Nanobody variants against an Erythrobacter anti-sigma factor antagonist

An aspartate in a loop just past the end of a helix stood out at this site on the anti-sigma factor antagonist from Erythrobacter, offering the nanobody both a negative charge and hydrogen-bond partners. All structures and outcomes here were predicted by computation, and none was checked by experiment.

Target sequence: MTGAELDWKTEERGSALIIAPSGRVDESTADNFKTNLIEHVKAAPANAVIDLAGIDYMSSRGLRALTLAQRAGQETDTTIVLARPNETMREILAISRYDMVFRVADTIEDAIGH

Starting nanobody: EVQLLESGGGEVQPGGSLRLSCAASGFTFSDSSLSWYRQAPGKQREWVSTINRLGATFYAESVKGRFTISRDNAKNTLYLQMSSLRAEDTAVYYCAKPNKDVGRRYARIEYYWGQGTLVTVKP

In silico complex, binder last:
């Protein structure tokens, strides 16, 4: 197990909760990523925006955690948008076809829909 | 066809109360989160409150403690109880439902909107 941990910041923006993890989502952090992500999605009013600007890399377990978070959002009818992926994350989302499963926005403002 | 019909707006003195209603049809009401938004003259539409499908409630800071959102799933009706009204609450109030029918890679969150009901709080 590596010693790297994810940092988490949240911000309420109207009907949306902005959820901003930072770090790498790999084997050592993927379970913590999953658990924290689901917890924040459940706390969102109508929308959860997962801000990927601080995410350097995401393993297949990290991608699975996004799917589980989307499922958790369905319990409350919460819309999930992925925002601000860097070039590496864009490629990961494209190769995995997760960009066809999730809404992906270039900016937080686009993700919120104002 | 989704329809949202607001009512209950009117003129009120500062410190007064109003109850807004939104009659909904064209979707399974109990499966949806529902929101109130408002738009004052010359300003952008702003979020007021949301109630999710499990009944949890969320409020903009400017209305916390003064407004109460509720829903009646048997009557397909969303409510907003407004108390301690202030001049800055003057706006057209809109009922909103997320539009999940807009497909695709559309990143923007879209809503179905009602026609709005005007609330005027006298200066």
């Amino acid at each position: 197990m590596t010693g790297a941990e994810l940092d988490w910041k949240t911000e309420e923006r109207g009907s949306a909760l902005i959820i901003a993890p930072s770090g790498r989502v790999d084997e050592s952090t993927a379970d913590n990523f999953k658990t924290n992500l689901i917890e924040h999605v459940k706390a969102a009013p109508a929308n959860a925006v997962i801000d990927l600007a601080g995410i350097d890399y995401m393993s297949s377990r990290g991608l699975r955690a996004l799917t589980l978070a989307q499922r958790a959002g369905q319990e409350t009818d919460t819309t999930i948008v992925l925002a601000r992926p860097n070039e590496t994350m864009r490629e990961i989302l494209a190769i995995s076809r997760y960009d066809m499963v999730f809404r992906v926005a270039d900016t937080i403002e686009d993700a919120i829909g104002h | 066809e989704v329809q949202l019909l607001e009512s209950g707006g009117g003129e009120v003195q500062p410190g007064g109360s109003l109850r807004l209603s939104c009659a909904a049809s064209g979707f399974t009401f109990s499966d949806s989160s529902l929101s109130w938004y408002r738009q004052a003259p010359g300003k952008q539409r702003e979020w007021v409150s949301t109630i999710n499908r499990l009944g949890a409630t969320f409020y903009a800071e400017s209305v916390k403690g003064r407004f109460t959102i509720s829903r009646d799933n048997a009557k397909n009706t969303l409510y907003l109880q407004m108390s301690s009204l202030r001049a800055e609450d003057t706006a057209v109030y809109y009922c909103a439902k997320p539009n999940k029918d807009v497909g695709r890679r559309y990143a923007r969150i879209e809503y179905y909107w009602g026609q709005g009901t005007l609330v005027t709080v006298k200066p």

Numbering ran sequentially along each chain, without an antibody scheme. In the starting design, the nanobody's CDR loops surrounded that aspartate, Asp77, and its neighbour Thr76. Framework residues Tyr37 and Trp47 met target Ser15, while Ile109 in CDR3 lay against target Asn47, Val81 and Ala111. Each mutant was made from the best design so far, called the parent, and compared with it.

R53A, in CDR2, ranked worse than the starting design. Arg53 had hydrogen-bonded to the backbone of target Gln74 and lain along Glu75, Thr76 and Asp77. Alanine lacks that reach, but the mutant could not be placed reliably on the target, so the cause stayed uncertain.

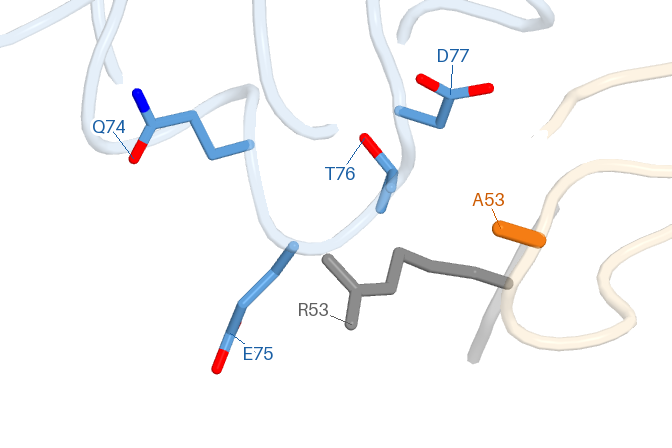
R53A beside target Gln74, Glu75, Thr76 and Asp77, with the old side chain in gray, the new one in orange and the target's residues in blue. Each close-up shows one of several predicted models, with close polar atoms joined by dashes; only those that persist from model to model count as bonds in the text.

With S33Y, in CDR1, the modelled interaction got weaker. Ser33 had hydrogen-bonded to both the side chain and the backbone of target Asp77. The mutant's position was uncertain, but tyrosine carries its hydroxyl at the end of a large ring, probably too far out to make the same bonds.

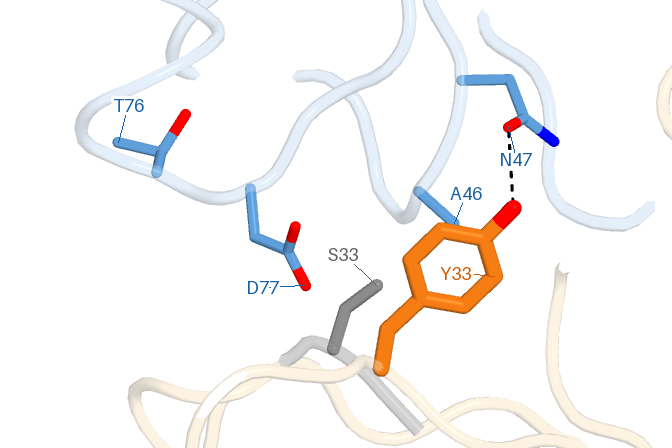
S33Y with target Ala46, Asn47, Thr76 and Asp77.

F58H, in CDR2, ranked below the parent. Phe58 had rested on target Ala44 and Pro45, a nonpolar stretch of loop. Histidine keeps a flat ring but is smaller and more polar, which may have suited that surface less well, although there was no dependable structure to confirm it.

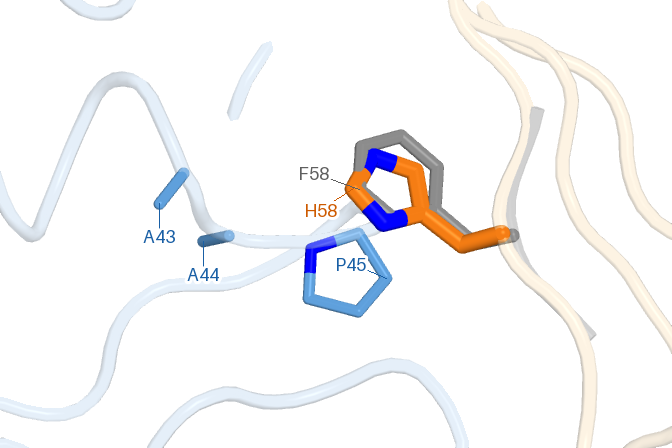
F58H with target Ala43, Ala44 and Pro45.

F58L also weakened the modelled interaction, and its contacts could not be established. Leucine is nonpolar like phenylalanine, so hydrophobicity alone seemed insufficient. Together with the histidine mutant, this suggested that target Ala44 and Pro45 preferred a side chain that was both broad and nonpolar.

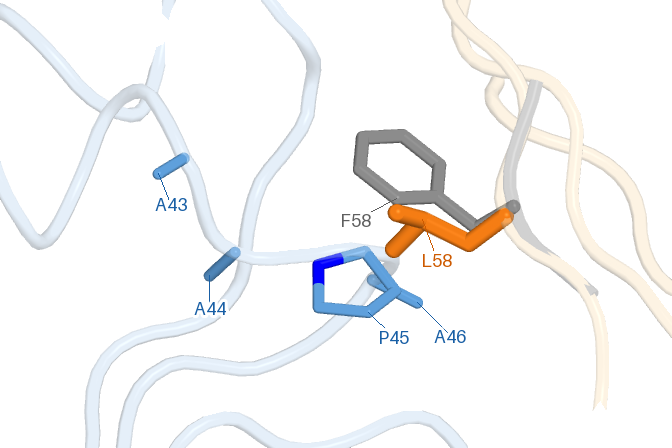
F58L laid onto the parent's pose, with target Ala43, Ala44, Pro45 and Ala46.

The CDR3 mutant K100Q ranked worse. Lys100 had formed a salt bridge with target Asp77. Glutamine can hydrogen-bond but has no positive charge, so loss of the ion pair was the likely cost, though the mutant's binding geometry remained unresolved.

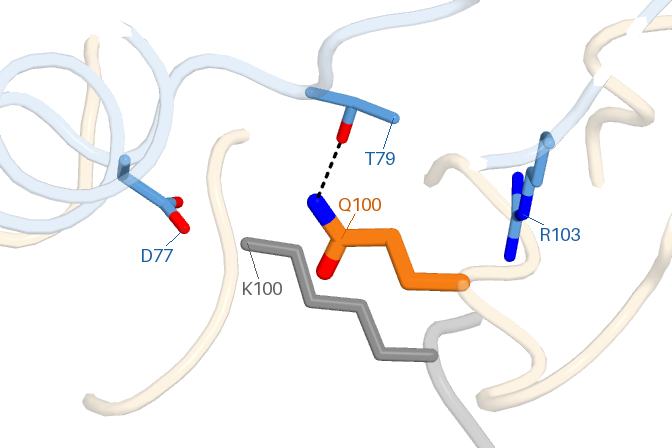
K100Q with target Asp77, Thr79 and Arg103.

A107F, further along CDR3, gave a weaker modelled interaction. The methyl group of binder Ala107 had sat against target Ala105. A phenyl ring may have been too large for that spot, but the predicted complex was too uncertain to show a clash.

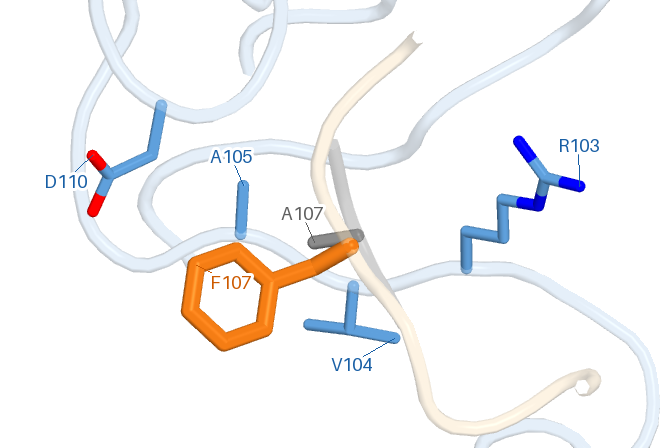
A107F with target Arg103, Val104, Ala105 and Asp110.

Next door, Y106W ranked worse than the parent. Tyr106 had only grazed target Arg103, and the mutant with the larger ring had no trustworthy placement. The contacts did not explain this result.

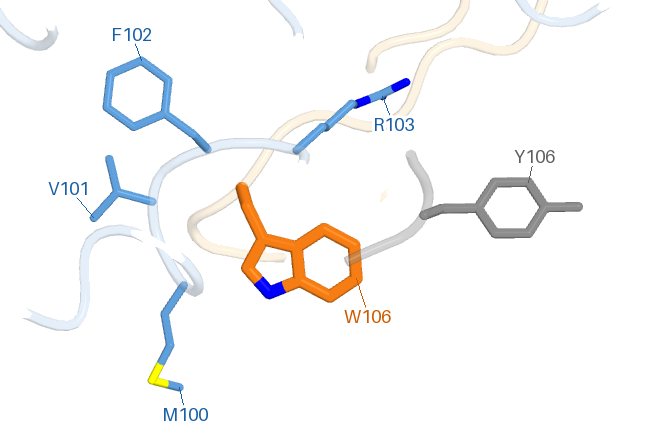
Y106W laid onto the parent's pose, with target Met100, Val101, Phe102 and Arg103.

The modelled interaction got weaker with N99G as well. Asn99 had made only marginal contact with target Arg103, and no clear arrangement emerged for the mutant. Glycine might have loosened CDR3, but the contacts themselves offered no explanation.

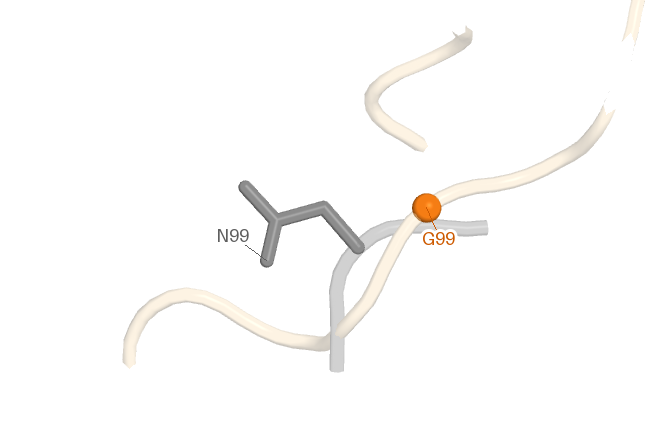
N99G, with no target residue close enough to be drawn.

R108G, in CDR3, ranked better and became the parent. Arg108 had formed a salt bridge with target Asp110 and leaned on Gly113. Glycine gave up both but kept the hydrogen bond from its own backbone to target Arg103. Elsewhere, binder Ser32 gained a hydrogen bond to target Asp77, binder Thr50 reached target Pro45, and the backbones of binder Arg53 and target Thr76 became hydrogen-bonded. Removing the long side chain apparently let the nanobody settle in a way that outweighed the lost salt bridge.

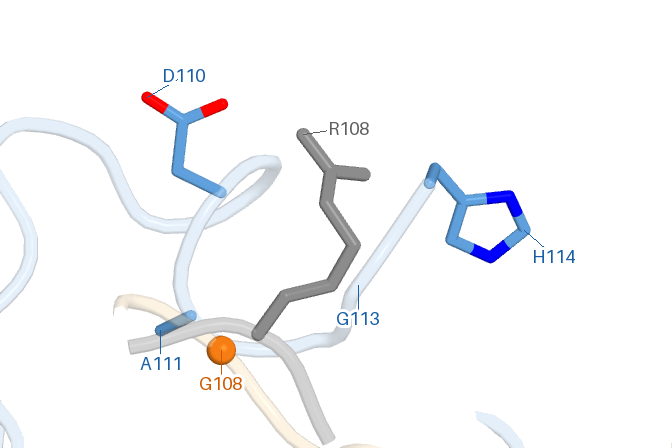
R108G with target Asp110, Ala111, Gly113 and His114.

On this new parent, R53L weakened the modelled interaction. Leucine still lay against target Glu75, Thr76 and Asp77, but the hydrogen bonds to the backbones of Gln74 and Thr76 were gone, and binder Thr50 slipped off target Pro45. Keeping bulk at this helix end without the hydrogen bonds appeared to be a poor trade.

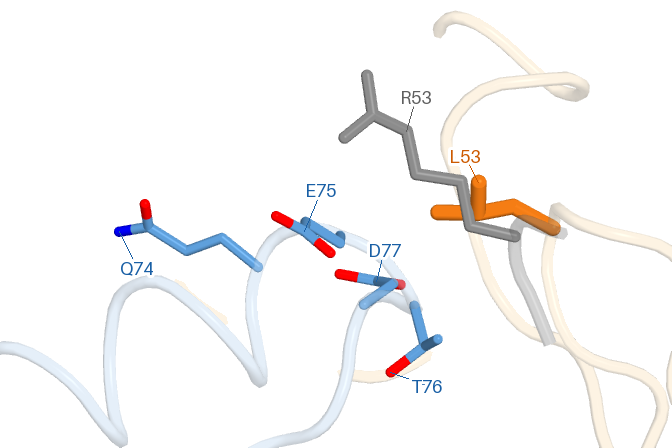
R53L with target Gln74, Glu75, Thr76 and Asp77.

G108F ranked far worse. Phenylalanine kept the backbone hydrogen bond to target Arg103 and added contact with Gly113. However, the backbone of binder Asn99 lost a hydrogen bond to target Arg103, and that of binder Ile109 lost one to the backbone of target Ala111. The ring probably displaced CDR3, costing more than its own contact was worth.

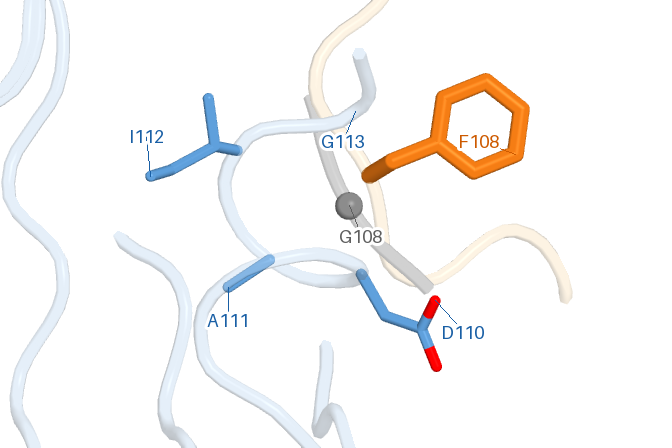
G108F with target Asp110, Ala111, Ile112 and Gly113.

S32H, in CDR1, made the modelled interaction weaker. Ser32 had hydrogen-bonded to target Asp77, which histidine scarcely reached, and binder Ser33 lost a bond to the same aspartate. Ser33 gained one to the backbone of target Thr76, while binder Arg53 exchanged its bond with that backbone for one with the backbone of Glu75. The larger residue seemed to shift this polar network unfavorably.

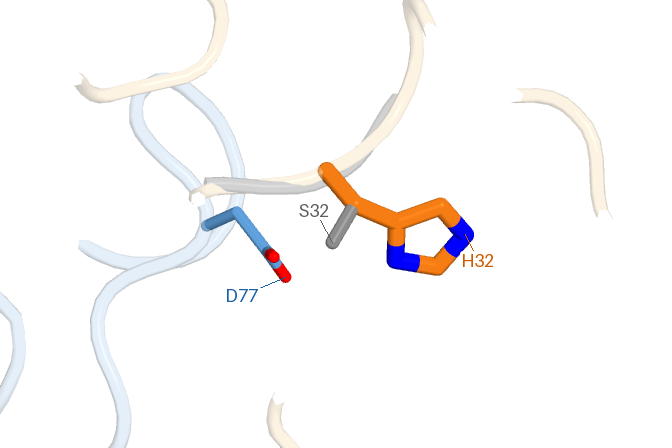
S32H with target Asp77.

G108L ranked far below the parent. The mutant could not be positioned with confidence, so the fate of the backbone bond to target Arg103 was unknown. Arginine, phenylalanine and leucine had all ranked below glycine despite their different chemistry, pointing to a need for little bulk or for glycine's backbone freedom.

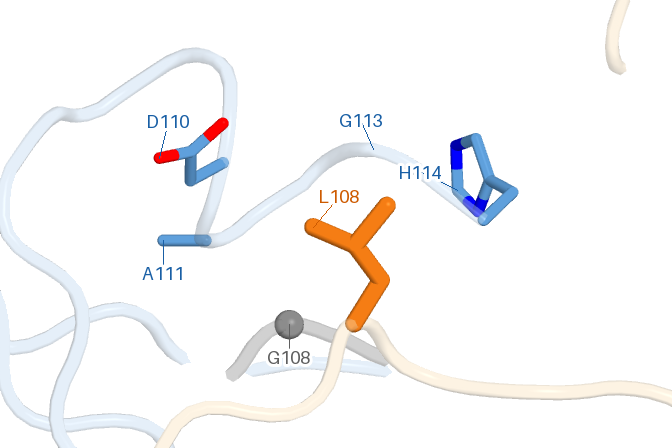
G108L with target Asp110, Ala111, Gly113 and His114.

T50L, in CDR2, ranked worse. Thr50 had touched target Pro45 and Ala46, whereas leucine retained only Ala46. Binder Asn52 gained a hydrogen bond to the backbone of target Thr76, but binder Ser32 and Ser33 lost hydrogen bonds with target Asp77. The longer side chain may have nudged the neighbouring CDR1 out of position.

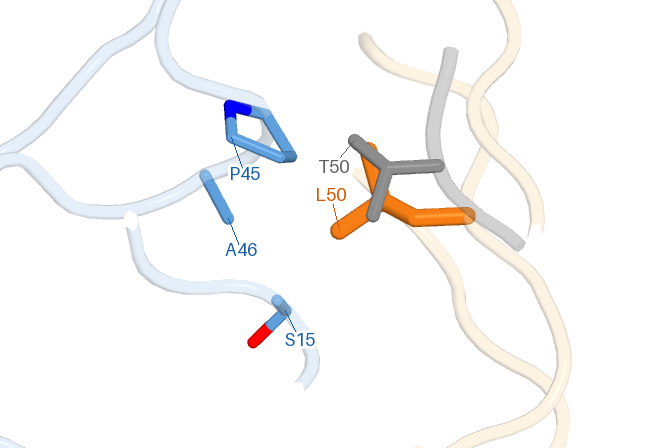
T50L with target Ser15, Pro45 and Ala46.

P98E, near the start of CDR3, strengthened the modelled interaction and was carried forward, making R108G+P98E the parent. Proline had merely brushed target Asp77 and Thr79. Glutamate hydrogen-bonded to the target's strand residues Asn47 and Thr79 and formed a salt bridge with Arg103, which binder Val102 now touched too. Binder Ser32 and Ser33 lost hydrogen bonds to target Asp77, although Ser33 gained one to the backbone of target Thr76. A carboxylate placed among hydrogen-bond donors and a positive charge probably more than repaid those losses.

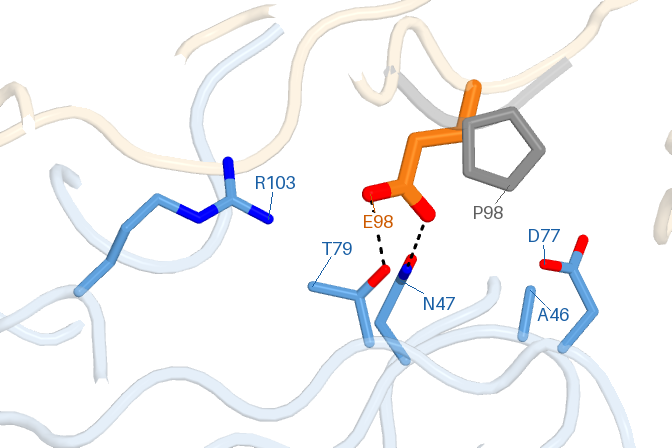
P98E with target Ala46, Asn47, Asp77, Thr79 and Arg103.

With F58V, the modelled interaction got much weaker. In this parent Phe58 spanned target Ala43, Ala44 and Pro45, while valine reached only Pro45. Binder Thr50 moved from target Pro45 to Ala46, and binder Ser33 and Arg53 lost contacts with target Thr76. As with histidine and leucine, a smaller side chain seemed unable to replace the phenyl ring's coverage.

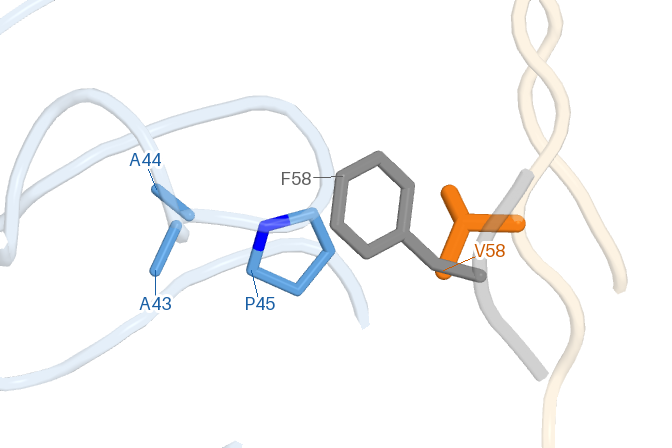
F58V with target Ala43, Ala44 and Pro45.

Y111D, at the end of CDR3, ranked far worse. Tyr111 had hydrogen-bonded to target Ser15 and Asn47 and rested against His114, but aspartate made no lasting contact. Binder Glu98 traded its bond to target Thr79 for one to Ser15. Binder Ser33 and Arg53 lost contacts with target Thr76, although Arg53 gained a salt bridge to Asp77. Aspartate was probably too short for tyrosine's role, and its charge may have disturbed Glu98.

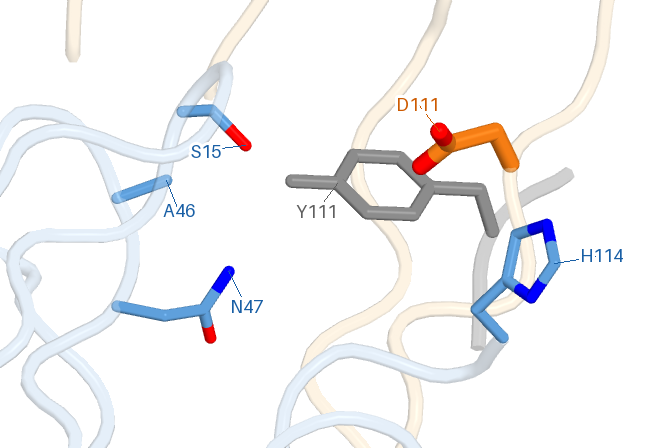
Y111D with target Ser15, Ala46, Asn47 and His114.

R53A, now made on R108G+P98E, ranked better and was kept. Arg53 had hydrogen-bonded to the backbones of target Gln74 and Glu75. Alanine gave up those bonds, stayed against target Thr76 and formed a backbone-to-backbone hydrogen bond with it. Binder Thr50 regained target Ala46, while binder Val102 left target Arg103. The small side chain may have let CDR2 fit more closely against the helix end. The same edit had ranked worse on the starting design, so its value depended on the other edits, though which of them mattered was not isolated.

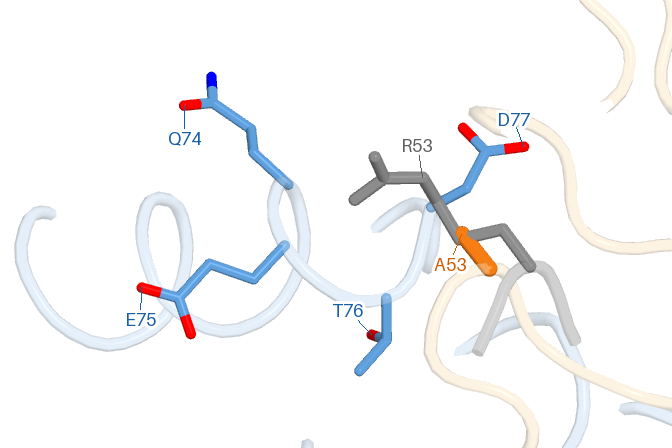
R53A with target Gln74, Glu75, Thr76 and Asp77.

T50R left the modelled interaction far weaker. Thr50 had been tucked against target Pro45 and Ala46, and no reliable complex was obtained with arginine. Like the leucine result, this suggested limited room, with burial of a charge as a possible further penalty.

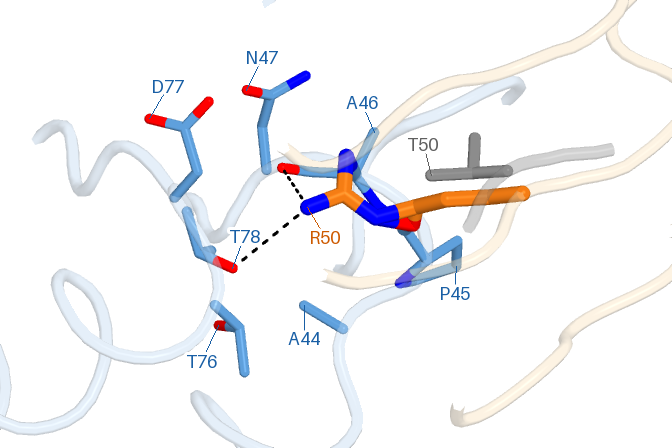
T50R with target residues including Pro45, Ala46, Asn47, Thr76 and Asp77.

The best design overall was R53A+P98E+R108G. It ranked far better than the start, and its interface was predicted with moderate confidence.

Final nanobody: EVQLLESGGGEVQPGGSLRLSCAASGFTFSDSSLSWYRQAPGKQREWVSTINALGATFYAESVKGRFTISRDNAKNTLYLQMSSLRAEDTAVYYCAKENKDVGRRYAGIEYYWGQGTLVTVKP

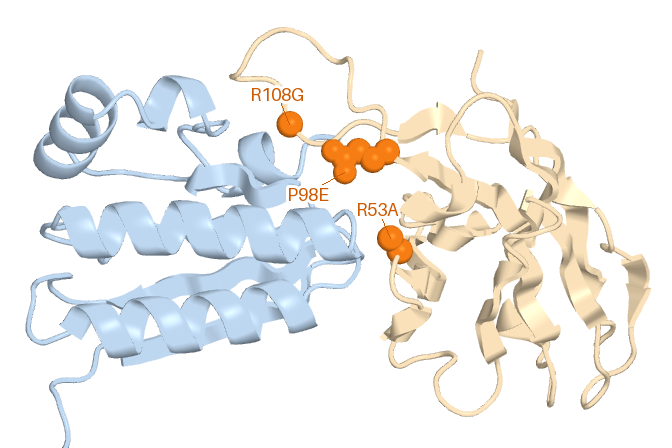
The whole final complex, with the target in pale blue, the binder in pale orange and the side chains that differ from the start (R53A+P98E+R108G) as orange spheres.

Against this target, the predictions favored a polar centre flanked by aromatic residues. Target Asp77 was best served by a small hydrogen-bonding residue at binder position 33 and a positive one at 100. Glutamate at binder position 98 suited target Asn47, Thr79 and Arg103. The target's Ala43 to Pro45 patch preferred the broad nonpolar ring of binder Phe58, and its Ser15 and Asn47 preferred the reach of binder Tyr111. The nanobody's Tyr37, Trp47, Asn52, Leu54 and Ile109 completed the interface but were never varied.

Elsewhere on the binder, the predictions favored small residues: glycine at 108, threonine at 50 and, with Glu98 and Gly108 in place, alanine at 53. They argued against added bulk at 32, 33, 50, 106, 107 and 108, against glycine at 99, and against neutralizing Lys100. The largest predicted losses came from placing a bulky side chain at 108 or arginine at 50, and from replacing the ring of Phe58 or Tyr111 with a short side chain.